A binder for this DinB-like domain-containing protein, from an Anaerolineaceae bacterium, faces a chemically mixed site. Its helices and loops set oily and aromatic side chains among lysines, arginines and aspartates, so the problem is to cover nonpolar surface without stranding charged groups away from water. All structures and binding changes here are computed, not measured.

Target: MIRPLTCYNEGNMGALAQFKKNALIADMVDTRAKILDAAITVPPPLRTEVFLGSWSLLDLLAHLAGWDDANRQAVEAVRAGQLPAFYEYAERDWHSFNTKLVAEYRLDDFDALVERVRSTQHRLVELLDAVPVEDFDRDYQVRFRKYKVTLSRLLRAEVKDEKEHLAQIRQITNLTR

Starting minibinder: MLKVKILKSKKAKDKDGKEYTVAKILVTDGDDSEIVVVIKDEKGNIVAAFNPDLLSSFDFDKVNSDSLDSVLKFYQR

The predicted pose of the binder on its target:
């Protein structure tokens, strides 16, 4: 320990926030790149086989693309002080919402679906790059079931979910070998 | 409003021998809190800050030149 008390002035706090934003976006981009690399290595016959509940790999990729757009809309809603629309489904069940996203974003052409997944993430990242650093942890007074909803909380949850999906995709080839 | 408490702090060197301060801090804002790992260079400038829950391969208690070098390269690209 260098000091029992560290001074974090306004300049240091601004740098901290900027590095935290950069780290969150870097984690998001890296995780998605790994997901797509893993997905592309799955042999074509296995890409349409169910491996995760009722989902094949194509369904999981459609789910990712749909959530990229859902999260873009959520960022805009939270910054406007509004509850993201997908929380309406959370009162009934998430399964309904995910089923709708998969149906909307699914493509049978695997390469086209991969490019859709790249495109939807690029649009989300472009939006996030443009969001001022101070808005990521700002409390816009948005609550879901008493829990604070901020941009950073939404995006951290997305990254954690995608890390789990990466592990699930990697198991496809391990289980069938 | 924003408060920072240092939970743990140590010195570590990258593969080139450059010394950094690696600190685990608690950042609080009202009733919210977050654990953040912050890395500072010899001049005290922040060069990385991240939530360790999102980087499961990073072990603060076992930081060494390899893990420090990997983290810096990942977040500085």
């Amino acid at each position: 320990m260098i000091r029992p008390l560290t001074c974090y002035n306004e300049g240091n706090m601004g740098a901290l926030a900027q590095f935290k934003k950069n780290a969150l976006i870097a984690d998001m981009v890296d995780t998605r790149a790994k997901i797509l690399d893993a997905a592309i290595t799955v042999p074509p016959p296995l890409r349409t086989e169910v491996f995760l509940g009722s989902w094949s790999l194509l369904d999981l990729l459609a789910h990712l693309a749909g959530w990229d757009d859902a999260n873009r809309q959520a960022v805009e809603a939270v910054r406007a002080g509004q509850l993201p629309a997908f929380y309406e489904y959370a009162e009934r069940d998430w399964h309904s919402f995910n089923t709708k996203l998969v149906a909307e974003y699914r493509l049978d052409d695997f390469d086209a679906l991969v490019e859709r997944v790249r495109s939807t993430q690029h649009r989300l990242v472009e939006l996030l790059d443009a969001v001022p650093v101070e808005d990521f942890d700002r409390d816009y007074q948005v609550r879901f079931r008493k829990y604070k909803v901020t941009l950073s909380r939404l995006l951290r949850a997305e990254v954690k979910d995608e890390k789990e999906h990466l592990a699930q995709i990697r198991q496809i080839t391990n289980l069938t070998r | 409003m924003l408060k920072v408490k240092i939970l743990k702090s140590k010195k570590a060197k990258d593969k080139d021998g450059k010394e950094y301060t690696v600190a685990k801090i608690l950042v609080t804002d009202g009733d919210d809190s977050e654990i953040v790992v912050v890395i500072k260079d010899e001049k005290g400038n922040i060069v990385a800050a991240f939530n360790p829950d999102l980087l499961s391969s990073f072990d603060f208690d076992k930081v060494n030149s390899d893990s420090l070098d990997s983290v810096l390269k990942f977040y500085q690209r």

Each candidate applies one or more swaps to the incumbent, the best design so far, and is compared with it.

## Candidate 1: V27→Q

Binder V27, on strand 2, only grazes target L16. What does a longer, polar side chain do here?

Result: The swap is predicted to be strongly advantageous, and the candidate becomes the incumbent. Q27 hydrogen-bonds to target K20, probably because its amide reaches a partner that valine cannot engage. Binder D32 loses contact with target K148, but the balance is still favorable.

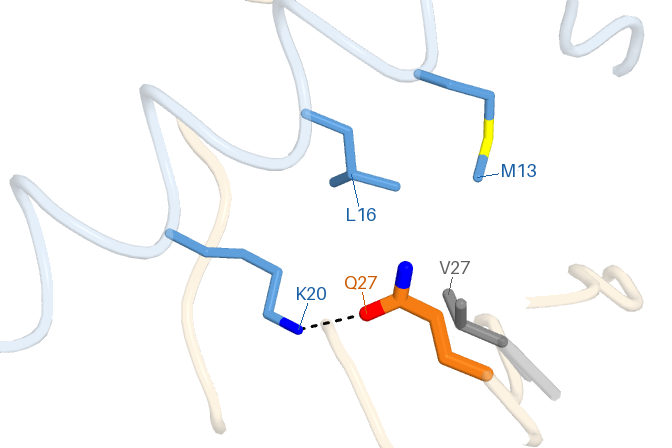
V27→Q near target M13, L16 and K20, with the old side chain gray, the new one orange and target residues blue. Only one of the repeated predictions is pictured each time, with dashes for its possible hydrogen bonds; the description keeps to bonds found in a majority of the models.

## Candidate 2: A23→E

Binder A23, also on strand 2, has no lasting contact with the target. How does an acid fare?

Result: Glutamate is predicted to be advantageous and is carried forward. It hydrogen-bonds to target Y8, which plausibly helps secure that loop and outweighs the contact lost between binder I46 and target A15.

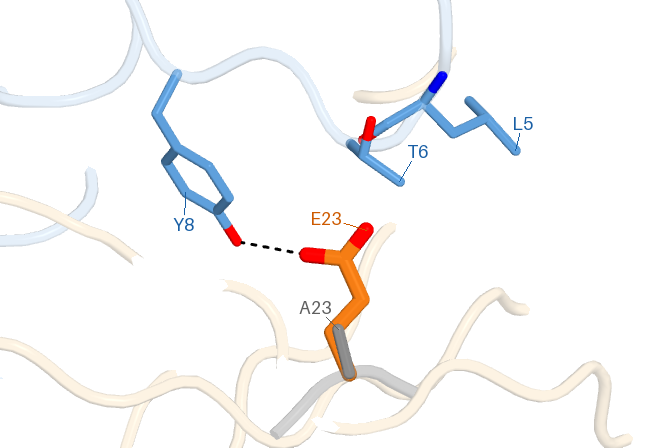
A23→E with target L5, T6 and Y8.

## Candidate 3: A48→Q

On strand 4, binder A48 brushes target F19. Does more reach matter?

Result: The change is predicted to be tolerated, with no real gain, so the incumbent stays. Q48 lies against target F19 while binder A49 loses its hold there, perhaps simply trading one contact for another.

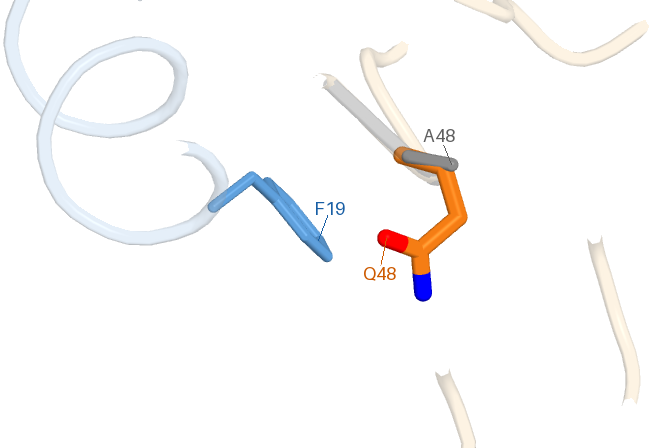
A48→Q beside target F19.

## Candidate 4: E42→K

Binder E42 sits in a loop with no regular target partner. What follows from reversing its charge?

Result: The reversal is predicted to be tolerated and is not kept. Lysine finds no partner either, suggesting that charge here matters little to the interface.

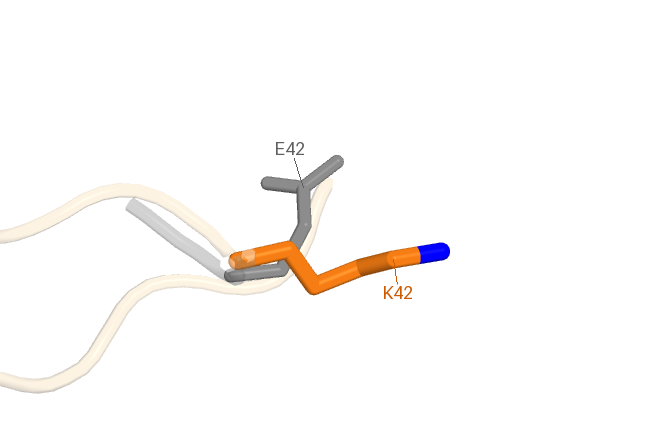
E42→K, with no target residue near enough to draw.

## Candidate 5: Y75→F

Y75, on the binder's helix, rests against target A23, A26 and D27 and hydrogen-bonds to that aspartate. What happens without its hydroxyl?

Result: Removing it is predicted to be severely damaging, and tyrosine stays. The ring now meets target F19 and A23, with no bond to D27, and binder L54 slips off target V159. The hydroxyl likely both satisfies the aspartate and positions the ring.

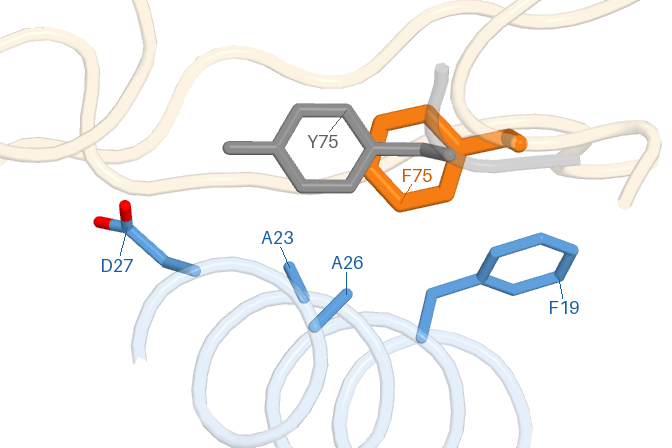
Y75→F among target F19, A23, A26 and D27.

## Candidate 6: F74→N

The neighboring binder residue, F74, lies against target A26 and D30. How does a small amide compare?

Result: Asparagine is predicted to be damaging and is discarded. It makes no lasting target contact, probably being too small to cover the helix surface as the ring does.

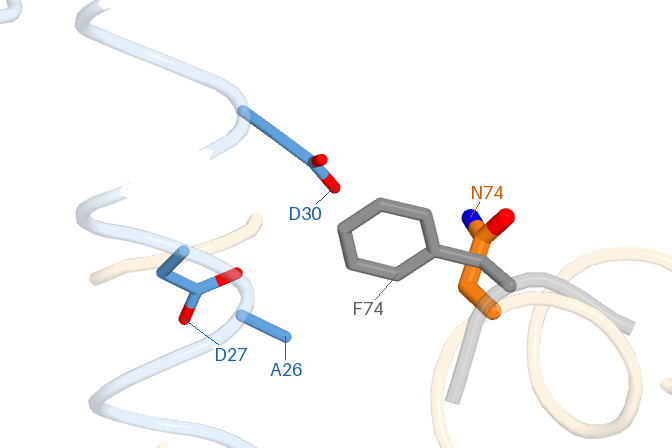
F74→N with target A26, D27 and D30.

## Candidate 7: V4→I + K40→F + A48→Q + L55→N

On the binder's strands, V4 contacts target Y8 and M13, K40 leans on Y8, and A48 skims F19. Binder loop residue L55 just reaches target K163. What do these swaps do together?

Result: The combination is predicted to be advantageous, and all four swaps enter the incumbent. I4 keeps valine's partners, F40 covers target T6 and Y8, Q48 meets F19, and N55 lightly touches D27 and K163. Binder D31 also gains contacts with target Y147, K148 and R153. Better coverage of the Y8 loop may contribute, but no single swap can be credited.

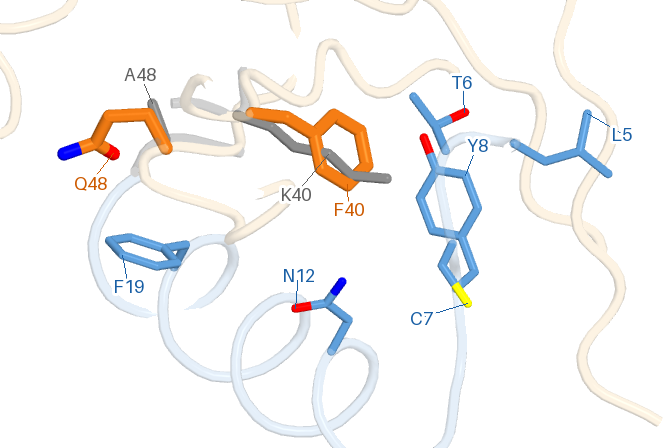
K40→F + A48→Q with target L5, T6, C7, Y8, N12 and F19.

## Candidate 8: L54→V

Binder loop residue L54 nestles among target D27, R156, V159 and K160, and its backbone hydrogen-bonds to K163. What is the effect of a shorter hydrophobe?

Result: Shortening is predicted to be damaging, so leucine remains. Valine keeps the backbone bond but no longer reaches target K160, and binder D31 loses target Y147 and the K148 backbone. The smaller side chain probably underfills the space.

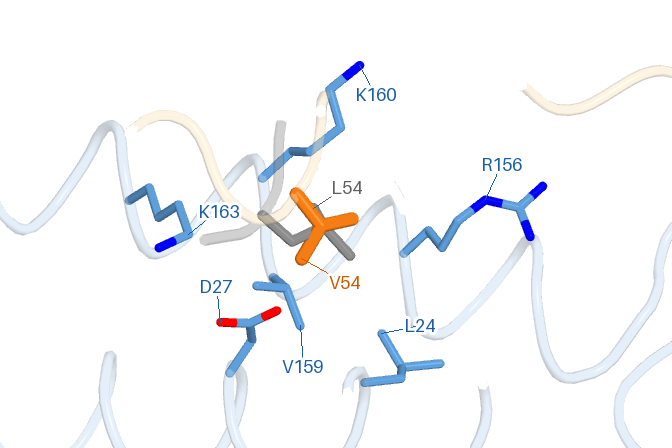
L54→V among target L24, D27, R156, V159, K160 and K163.

## Candidate 9: L54→K

Binder L54 sits between an aspartate, a valine and basic residues of the target. How does a positive charge fare there?

Result: Lysine is predicted to be highly damaging and is rejected. The packing and backbone bond disappear, leaving K54 near the like charge of target K160. Leucine presumably uses the nonpolar stems of these basic residues, whose tips repel a lysine.

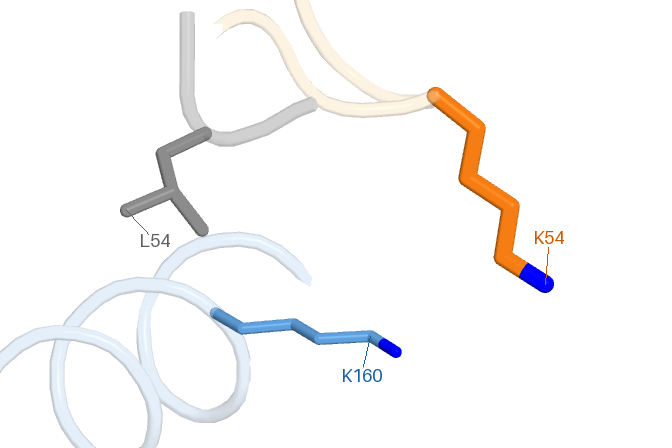
L54→K near target K160, with the old binder overlaid on the new pose.

## Candidate 10: E34→Q

Binder E34, on strand 3, forms salt bridges with target K20 and R156. How much does its charge matter?

Result: The neutral amide is predicted to be tolerated, leaving the incumbent in place. Q34 still lies against target R156 and hydrogen-bonds to K20 and D137. These bonds may compensate for the salt bridges, since an amide can pair with both bases and acids.

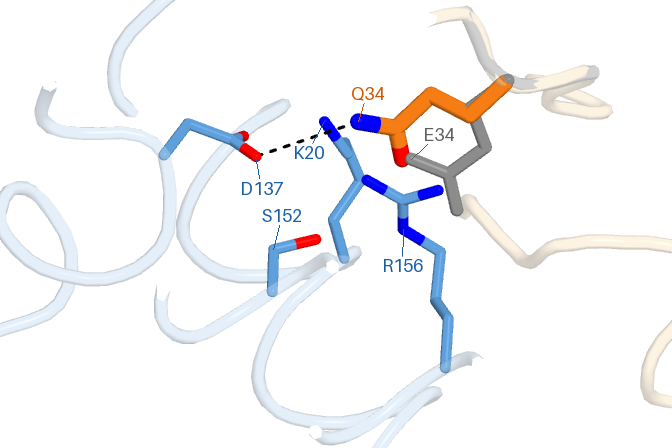
E34→Q with target K20, D137, S152 and R156.

## Candidate 11: Q48→A

Binder Q48 rests on target F19. What does returning it to alanine reveal?

Result: The reversal is predicted to be tolerated, and the incumbent keeps Q48. Alanine only grazes target F19. Together with candidate 3, this suggests that the gain in candidate 7 comes from among its other swaps.

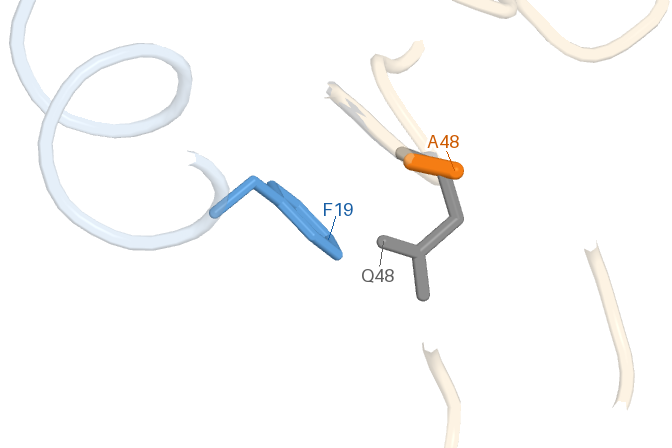
Q48→A beside target F19.

## Candidate 12: L54→F

Binder L54 contacts target D27, R156, V159 and K160, with its backbone bonded to K163. How does an aromatic ring compare?

Result: Phenylalanine is predicted to be tolerated but does not displace the incumbent. It preserves those contacts and also leans on target K163. The position seems to need a hydrophobe at least as large as leucine, with no reward for extra bulk.

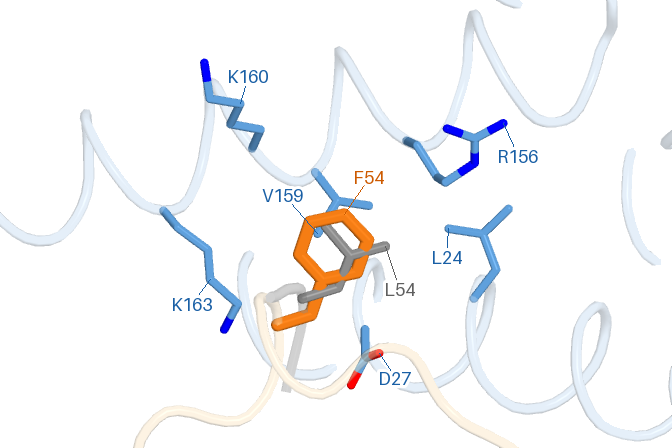
L54→F among target L24, D27, R156, V159, K160 and K163.

## Candidate 13: D31→S

Binder loop residue D31 touches target Y147, hydrogen-bonds to the K148 backbone and forms a salt bridge with R153. What does serine change?

Result: This swap is predicted to be tolerated and is not adopted. S31 only brushes those residues, and binder D32 also loses its bridge to target R153. The contacts do not explain why so little changes, though exposed salt bridges often contribute little in water.

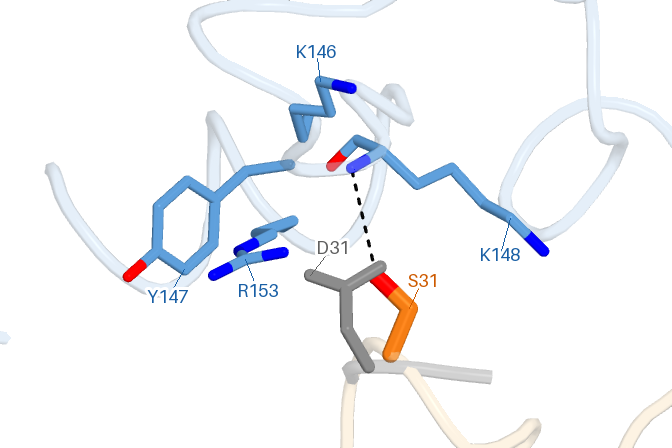
D31→S with target K146, Y147, K148 and R153.

## Candidate 14: F74→Y

In the incumbent, binder F74 lies against target D30. What does an added hydroxyl do?

Result: Tyrosine is predicted to be tolerated, and the incumbent is unchanged. It contacts target D30 without a new hydrogen bond. Given the asparagine result, the ring is probably what counts.

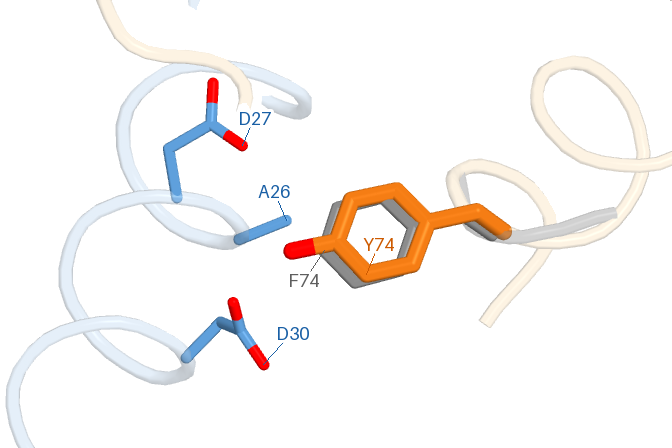
F74→Y with target A26, D27 and D30.

## Candidate 15: S56→P

Binder loop residue S56 hydrogen-bonds to target K34. How does a rigid proline fare?

Result: The model predicts that proline is tolerated, and serine stays. P56 gives up the bond and settles against target K163, apparently an even exchange.

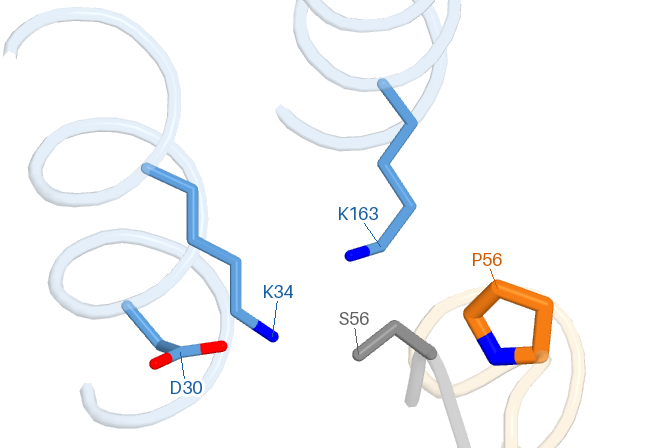
S56→P with target D30, K34 and K163.

## Candidate 16: I46→M

From a binder loop, I46 covers target N12, L16 and F19. What does a more flexible hydrophobe do?

Result: Methionine is predicted to be tolerated and is not carried forward. It keeps those partners and adds target A15 for no net gain, perhaps because immobilizing a flexible chain has a cost.

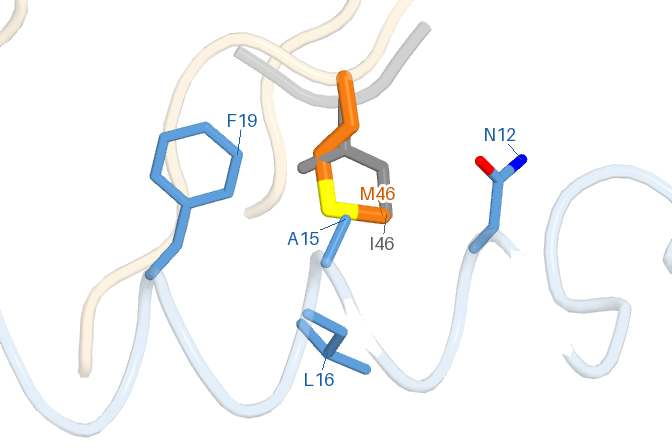
I46→M with target N12, A15, L16 and F19.

## Candidate 17: A49→H

Binder A49, on strand 4, lightly touches target L16, F19, K20 and A23. What happens with a larger side chain?

Result: Histidine is predicted to be severely damaging and is dropped. The model finds no reliable bound arrangement, so new contacts cannot be assigned. Alanine's light contacts may reflect a tight space with no room for a polar ring.

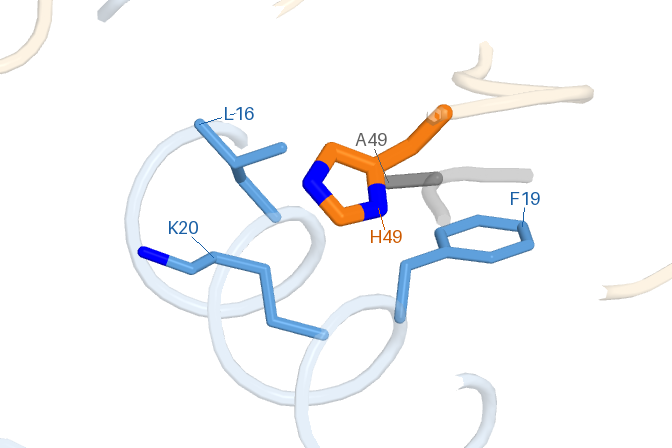
A49→H with target L16, F19 and K20.

## Candidate 18: Y75→N

Binder Y75 spans target A23, A26 and D27, hydrogen-bonding to the last. How does a shorter hydrogen-bond donor compare?

Result: Asparagine is predicted to be very damaging, and the incumbent stands. N75 merely skims target N22 and A26, and the bond to D27 is gone. With candidate 5, this suggests that the position needs both the ring and the hydroxyl it holds out.

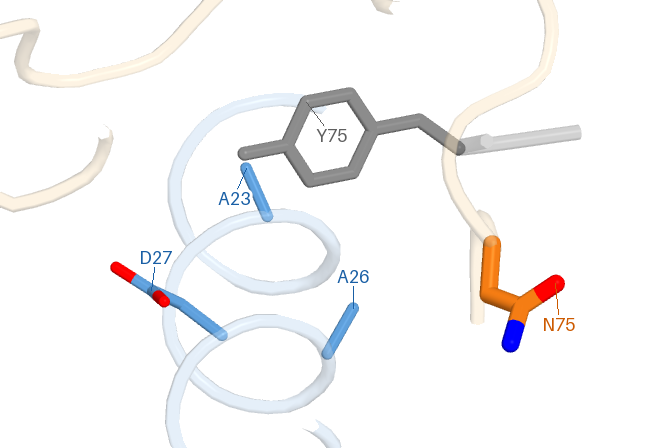
Y75→N with target A23, A26 and D27.

## The final design

The best design overall is candidate 7, carrying V4→I + A23→E + V27→Q + K40→F + A48→Q + L55→N. It is predicted to bind far better than the start, with a confidently modelled interface.

Final sequence: MLKIKILKSKKAKDKDGKEYTVEKILQTDGDDSEIVVVIFDEKGNIVQAFNPDLNSSFDFDKVNSDSLDSVLKFYQR

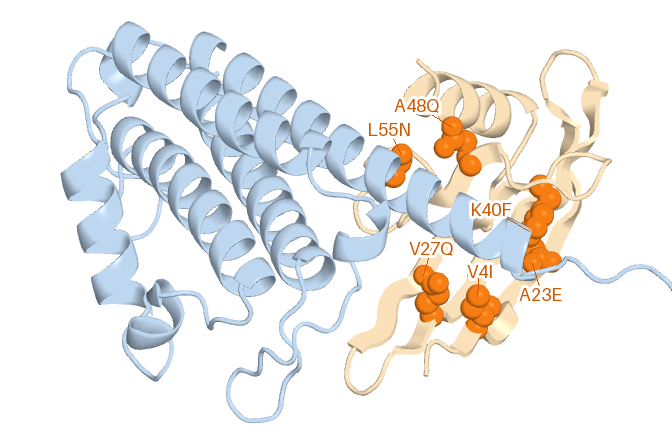
The final complex, with the target pale blue, the binder pale orange and side chains that differ from the start as orange spheres.

## What this target wants

The predictions favor tyrosine at binder position 75, bonded to target D27, and an aromatic ring at 74 against target D30. Binder position 54 suits leucine or phenylalanine beside target R156, V159 and K160. On the binder's sheet, they favor glutamine at 27 to reach target K20 and glutamate at 23 to bond with target Y8. Hydrophobes at binder 4 and 40 also cover that tyrosine, though their separate contributions are unknown.

Binder positions 31, 34, 42, 46, 48 and 56 each accept the alternative tried, so a contact gained or lost need not change predicted binding. The models argue against enlarging binder A49 to histidine, shrinking L54 or making it positive, removing the ring at 74, and giving up either the ring or the hydroxyl of Y75.